The target was a DUF465 domain-containing protein from Rhodobacterales.

Target sequence: MNAHIDSPIEMNSDEVLRVKLEVLRREHRDLDEAISALVNAAHPDQLRLVRLKKQKLALKDQIARIEDRLTPDIIA

Starting minibinder sequence: SARERFLRRRAWQLLNRIVALEIIYDENVEVLSKSEEARELLEQGLAVAFKLIDMREKDEVTEAGLREAEYVADRFEAKIKEILGLQ

All structures and binding effects described here were computed, not measured.

## Variant 1: I53F

The I53F mutation, in the binder's second helix, scored far below the starting design, which served as the first baseline. Ile53 had rested against Val50 and Lys53 on a helix of the target, whereas the Phe53 variant could not be placed on the target with confidence. Both side chains are hydrophobic, so the likely difficulty was the size or shape of the ring.

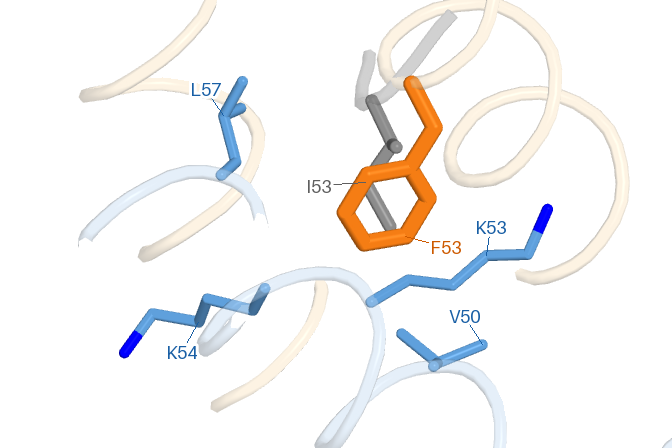
I53F is shown with the old side chain in gray, the new one in orange, and target Val50, Lys53, Lys54 and Leu57 in blue. Here and below, any dashes link polar atoms that lie close in one sampled model; the description keeps to bonds found in a majority of the models.

## Variant 2: L15V

With L15V, in the first helix, the modelled interaction became much weaker. Leu15 had lain against target Lys54, and with valine no reliable binding arrangement emerged. The hydrocarbon stem of a lysine offers a nonpolar surface that the shorter valine may have failed to reach. Valine is also less suited to a helix.

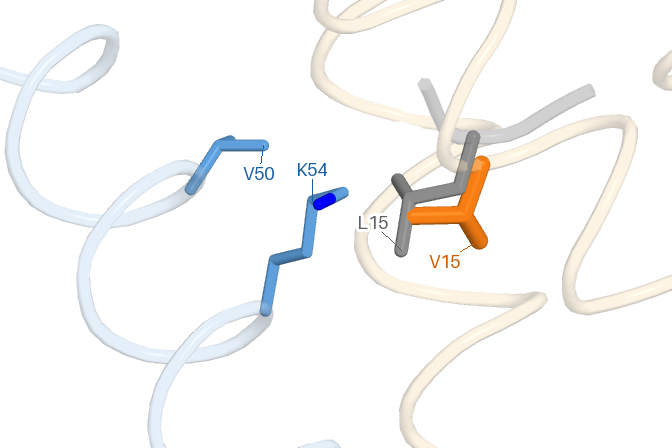
L15V is shown beside target Val50 and Lys54.

## Variant 3: I53D

I53D was predicted to destabilize the complex severely. The contacts of Ile53 with target Val50 and Lys53 gave way to an uncertain placement of the binder. Although aspartate can pair with lysine, this result and that of I53F suggested that the site called for an aliphatic side chain of moderate size.

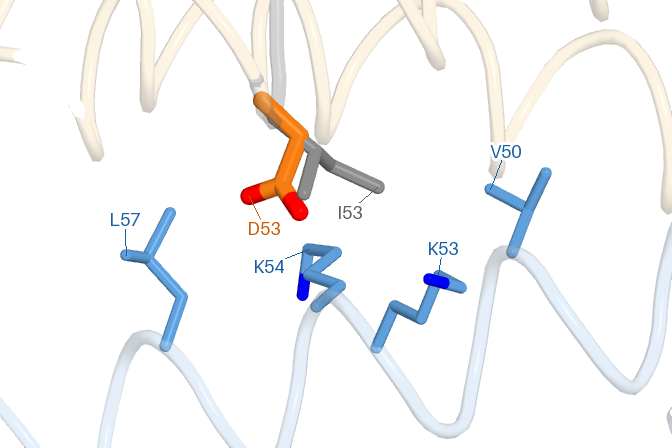
I53D is shown laid onto the baseline pose, near target Val50, Lys53, Lys54 and Leu57.

## Variant 4: F50M

The second-helix mutation F50M was computed to be highly unfavorable. Binder Phe50 had touched target Leu49, Val50 and Lys53, and methionine kept the Val50 and Lys53 contacts but lost Leu49. A slender, flexible chain probably covered this patch less well than a broad ring.

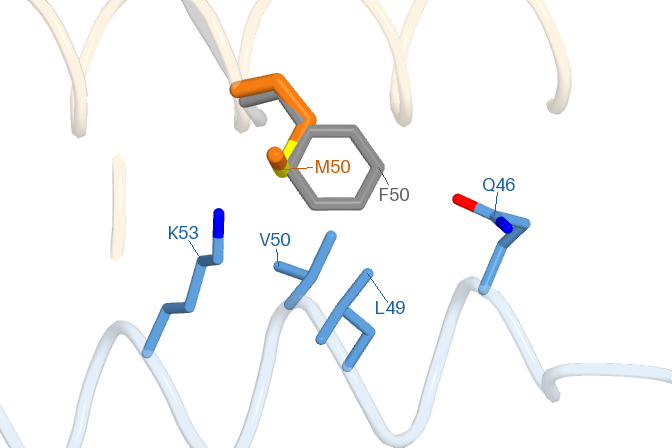
F50M is shown with target Gln46, Leu49, Val50 and Lys53.

## Variant 5: F50L

At the same position, F50L scored below the baseline. Leucine reached only target Val50, giving up Leu49 and Lys53, which again suggested that hydrophobicity could not replace the reach of the ring. The contacts did not explain why leucine cost less than methionine.

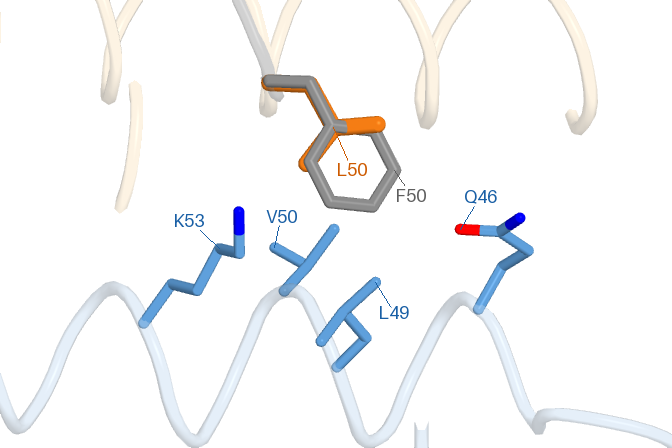
F50L appears alongside target Gln46, Leu49, Val50 and Lys53.

## Variant 6: W12Q

W12Q, in the first helix, greatly weakened the modelled interaction. The indole of Trp12 had spread over target Lys54, Leu57 and Ala58, but the glutamine variant had no well-defined position on the target. A smaller, polar side chain presumably could not replace that wide nonpolar surface.

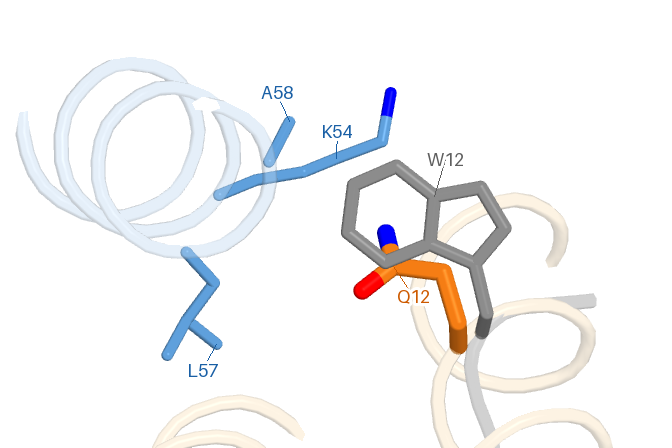
W12Q is shown with target Lys54, Leu57 and Ala58.

## Variant 7: E57Q

The variant carrying E57Q, in the second helix, scored far below the baseline. Binder Glu57 had formed a hydrogen bond involving the backbone with target Lys60, and after the mutation the binding mode was uncertain. Glutamine has nearly the shape of glutamate without its charge, so lost attraction to the lysine was a plausible cause, although no salt bridge had been seen there.

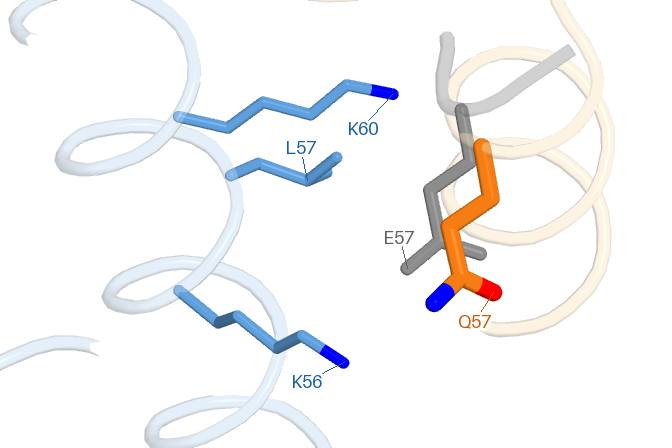
E57Q is shown near target Lys56, Leu57 and Lys60.

## Variant 8: F50D

F50D was computed to be unfavorable. Aspartate exchanged the ring's contacts with target Leu49, Val50 and Lys53 for a salt bridge to Lys53. That charge pair may have offered partial compensation, since the penalty was smaller than with methionine. Every replacement tested for Phe50 lost the contact with target Leu49, and none matched the aromatic residue.

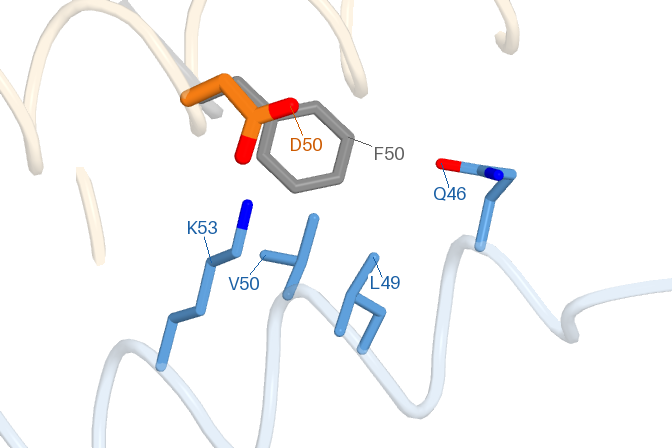
F50D is drawn with target Gln46, Leu49, Val50 and Lys53.

## Variant 9: E22F

In the first helix, E22F was predicted to destabilize the complex. Both the original glutamate and the new phenylalanine leaned on target Leu47, so the contacts did not account for the decline. A larger hydrophobic group brought no benefit here despite its nonpolar neighbor.

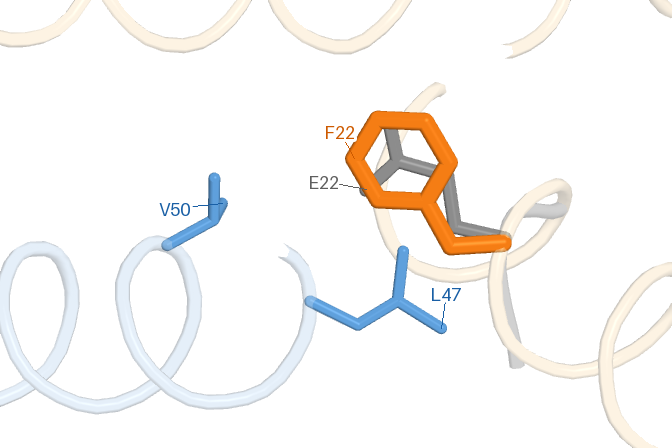
E22F is shown beside target Leu47 and Val50.

## Variant 10: L15F

The modelled interaction became far weaker with L15F. Where Leu15 had fitted against target Lys54, phenylalanine left the binder without a dependable docking position. Because a smaller and a larger hydrophobic residue both fared badly, this site appeared to depend on the particular length and shape of leucine.

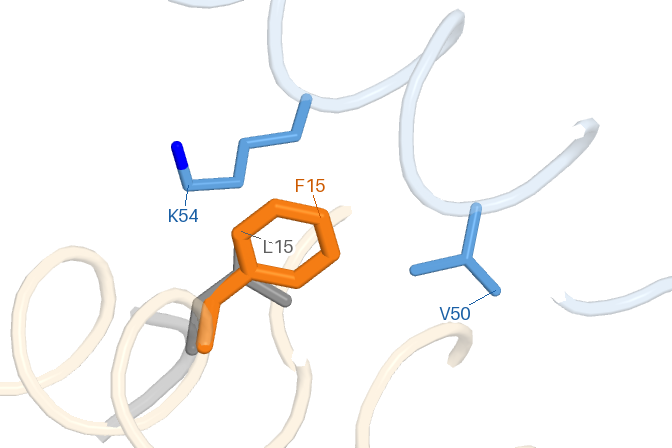
L15F is shown superimposed on the baseline pose, with target Val50 and Lys54.

## Variant 11: E57K

The charge reversal E57K was computed to be strongly unfavorable. The baseline had a hydrogen bond from this position to target Lys60, while the variant yielded no trustworthy arrangement of the two chains. Repulsion between the lysines may have contributed, but neutral glutamine had also been very costly, making loss of the negative charge the simpler shared explanation.

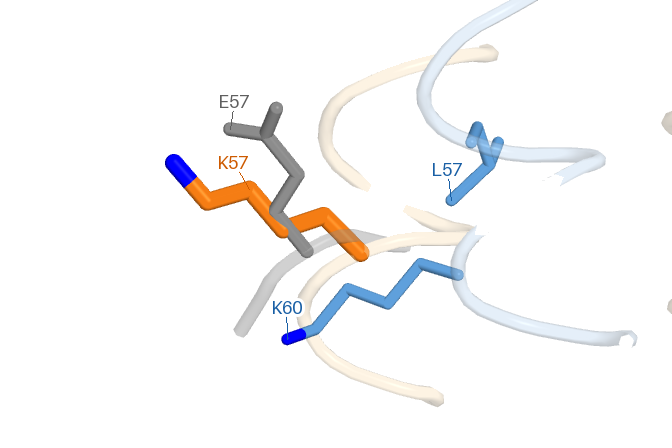
E57K is shown near target Leu57 and Lys60.

## Variant 12: L46S

L46S, in the second helix, scored far below the baseline. Binder Leu46 had sat against target Gln46, and with serine the geometry of the complex was uncertain. The small hydroxyl-bearing side chain probably supplied too little surface at this end of the interface.

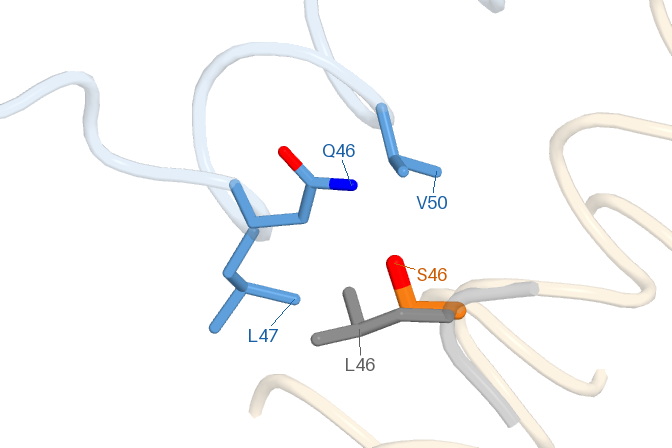
L46S is shown with target Gln46, Leu47 and Val50.

## Variant 13: L42A

L42A, also in the second helix, was predicted to stabilize the complex, and this variant became the baseline. Neither leucine nor alanine at this position made lasting contact with the target. One helical turn away, however, binder Leu46 gained a contact with target Leu47. The benefit was therefore probably indirect, with the smaller residue perhaps letting the helix settle more closely against the target.

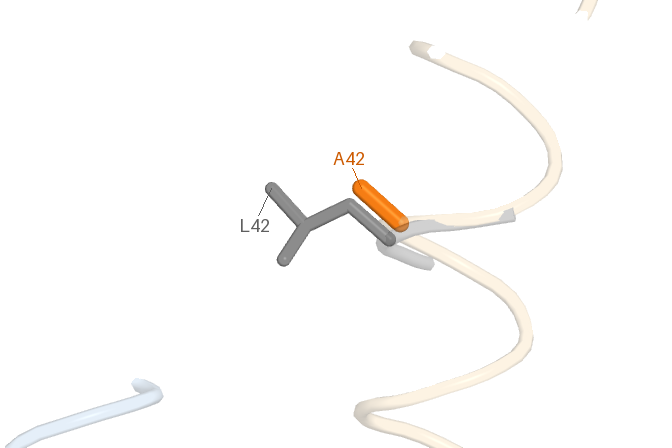
L42A is shown with no target residue near enough to be drawn.

## Variant 14: E22Q

Added to the L42A baseline, E22Q left the modelled interaction essentially unchanged and was not retained. Glutamine touched target Leu47 just as glutamate had, while neighboring binder Ile23 lost its contact with target Arg51. The charge at binder position 22 thus seemed dispensable, in contrast to position 57, where the same exchange had carried a large penalty.

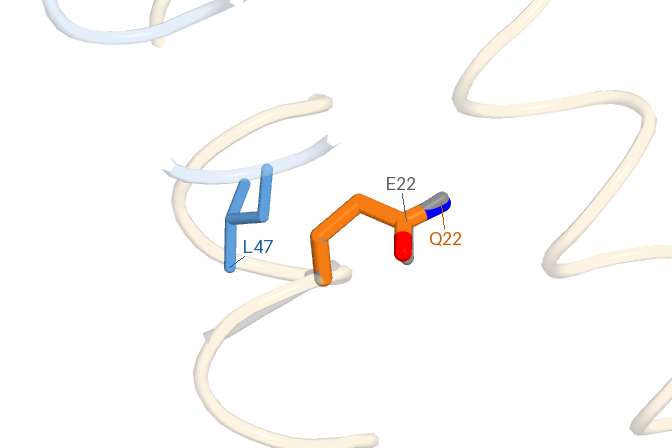
E22Q is shown beside target Leu47.

## Variant 15: R8P

The first-helix mutation R8P scored about level with the baseline and was not carried forward. Neither residue engaged the target consistently in this comparison. Proline usually disturbs a helix because it lacks a backbone amide hydrogen, so a neutral prediction was only weak evidence that the fold would tolerate it.

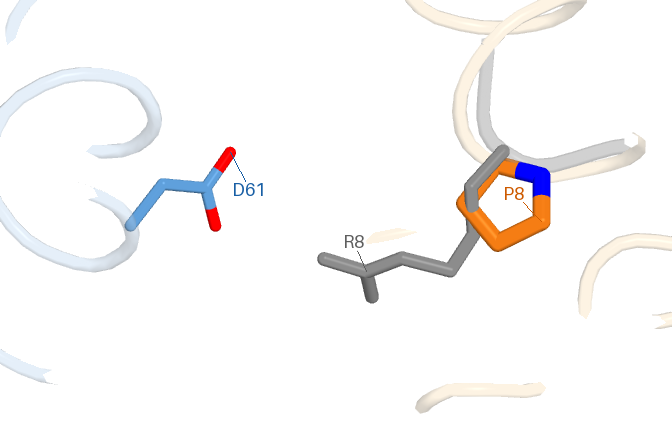
R8P is shown with target Asp61.

## Variant 16: N16Y

N16Y, in the first helix, was predicted to destabilize the complex greatly. Asn16 had both touched target Lys54 and formed a hydrogen bond with it, whereas the tyrosine variant could not be positioned reliably. With binder Trp12 and Leu15 gathered around the same lysine, there may have been room for a compact amide but not for another ring.

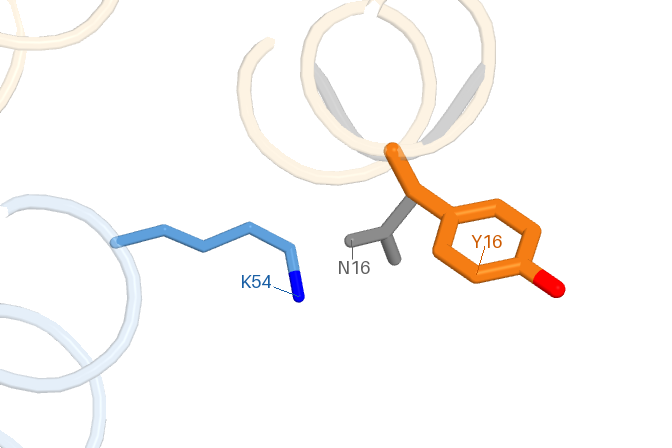
N16Y is shown overlaid on the baseline pose, next to target Lys54.

## Variant 17: A49I

In the second helix, A49I made the modelled interaction much weaker. Isoleucine preserved the contact of alanine with target Val50, but the first helix lost contacts. Binder Asn16 no longer nestled against target Lys54, and binder Val19 and Ile23 both parted from target Arg51. The added bulk may have acted as a wedge that held the other helix away from the target.

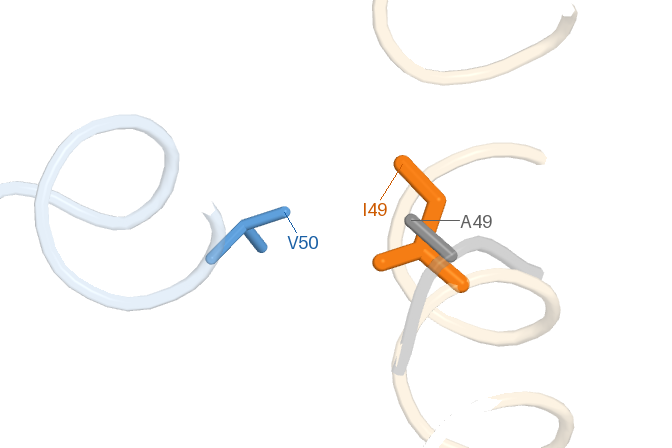
A49I is shown beside target Val50.

## Variant 18: R56M

R56M, in the second helix, scored above the baseline and was kept together with L42A. Arg56 had lain against target Leu57 and formed a salt bridge with target Asp61, and methionine retained only the Leu57 contact. Packing was also lost between binder Asn16 and target Lys54, binder Val19 and target Arg51, and binder Phe50 and target Gln46.

These losses did not explain the gain. One possibility was that nonpolar methionine suited the leucine better, while the salt bridge had been worth little, as is often true of charge pairs exposed to water.

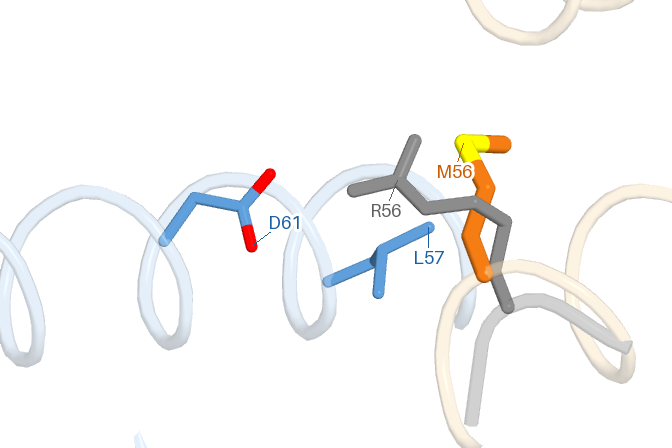
R56M is shown with target Leu57 and Asp61.

## Final design and interface preferences

The best design was L42A+R56M, which scored far above the starting design and had a confidently predicted interface.

Final sequence: SARERFLRRRAWQLLNRIVALEIIYDENVEVLSKSEEARELAEQGLAVAFKLIDMMEKDEVTEAGLREAEYVADRFEAKIKEILGLQ

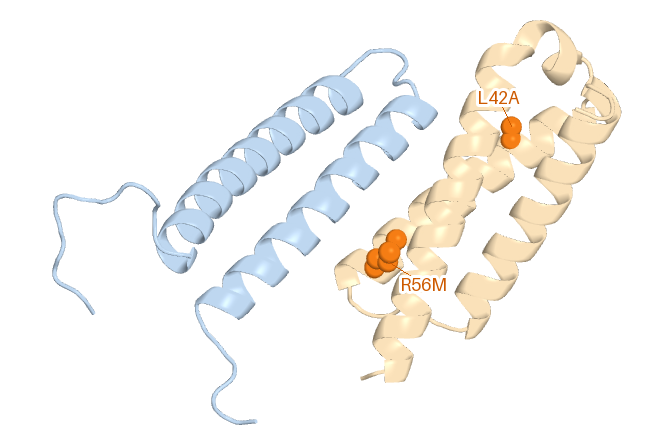
The whole final complex is shown with the target in pale blue, the binder in pale orange, and the side chains changed by L42A+R56M as orange spheres.

The predictions favored a binder whose two contacting helices covered the target's helical surface from Gln46 to Asp61, including the nonpolar stems of its lysines. On the binder's first helix, they favored a broad aromatic Trp12, a medium aliphatic Leu15 and a small, hydrogen-bonding Asn16, all around target Lys54. Position 22, against target Leu47, accepted glutamate or glutamine but did worse with phenylalanine. In the final model, binder Ile23 and Asp26 touched target Arg51 and Leu47, respectively. Target Asp61 still had polar partners, in a salt bridge with binder Arg8 and a hydrogen bond with Trp12.

On the second helix, the preferred residues were Leu46 against target Gln46 and Leu47, a small Ala49 against target Val50, an aromatic Phe50 across target Leu49, Val50 and Lys53, and an aliphatic Ile53 against target Lys53. Methionine was favored over arginine at position 56, acidic glutamate over glutamine or lysine at 57, and alanine over leucine at 42, away from direct contact.

The predictions argued against adding bulk at binder positions 15, 16, 49 or 53, shrinking the side chains at 12, 15, 46 or 50, and removing the negative charge at 57. They also favored keeping closely fitted hydrophobic residues at positions 50 and 53 over introducing aspartate, even with a target lysine alongside.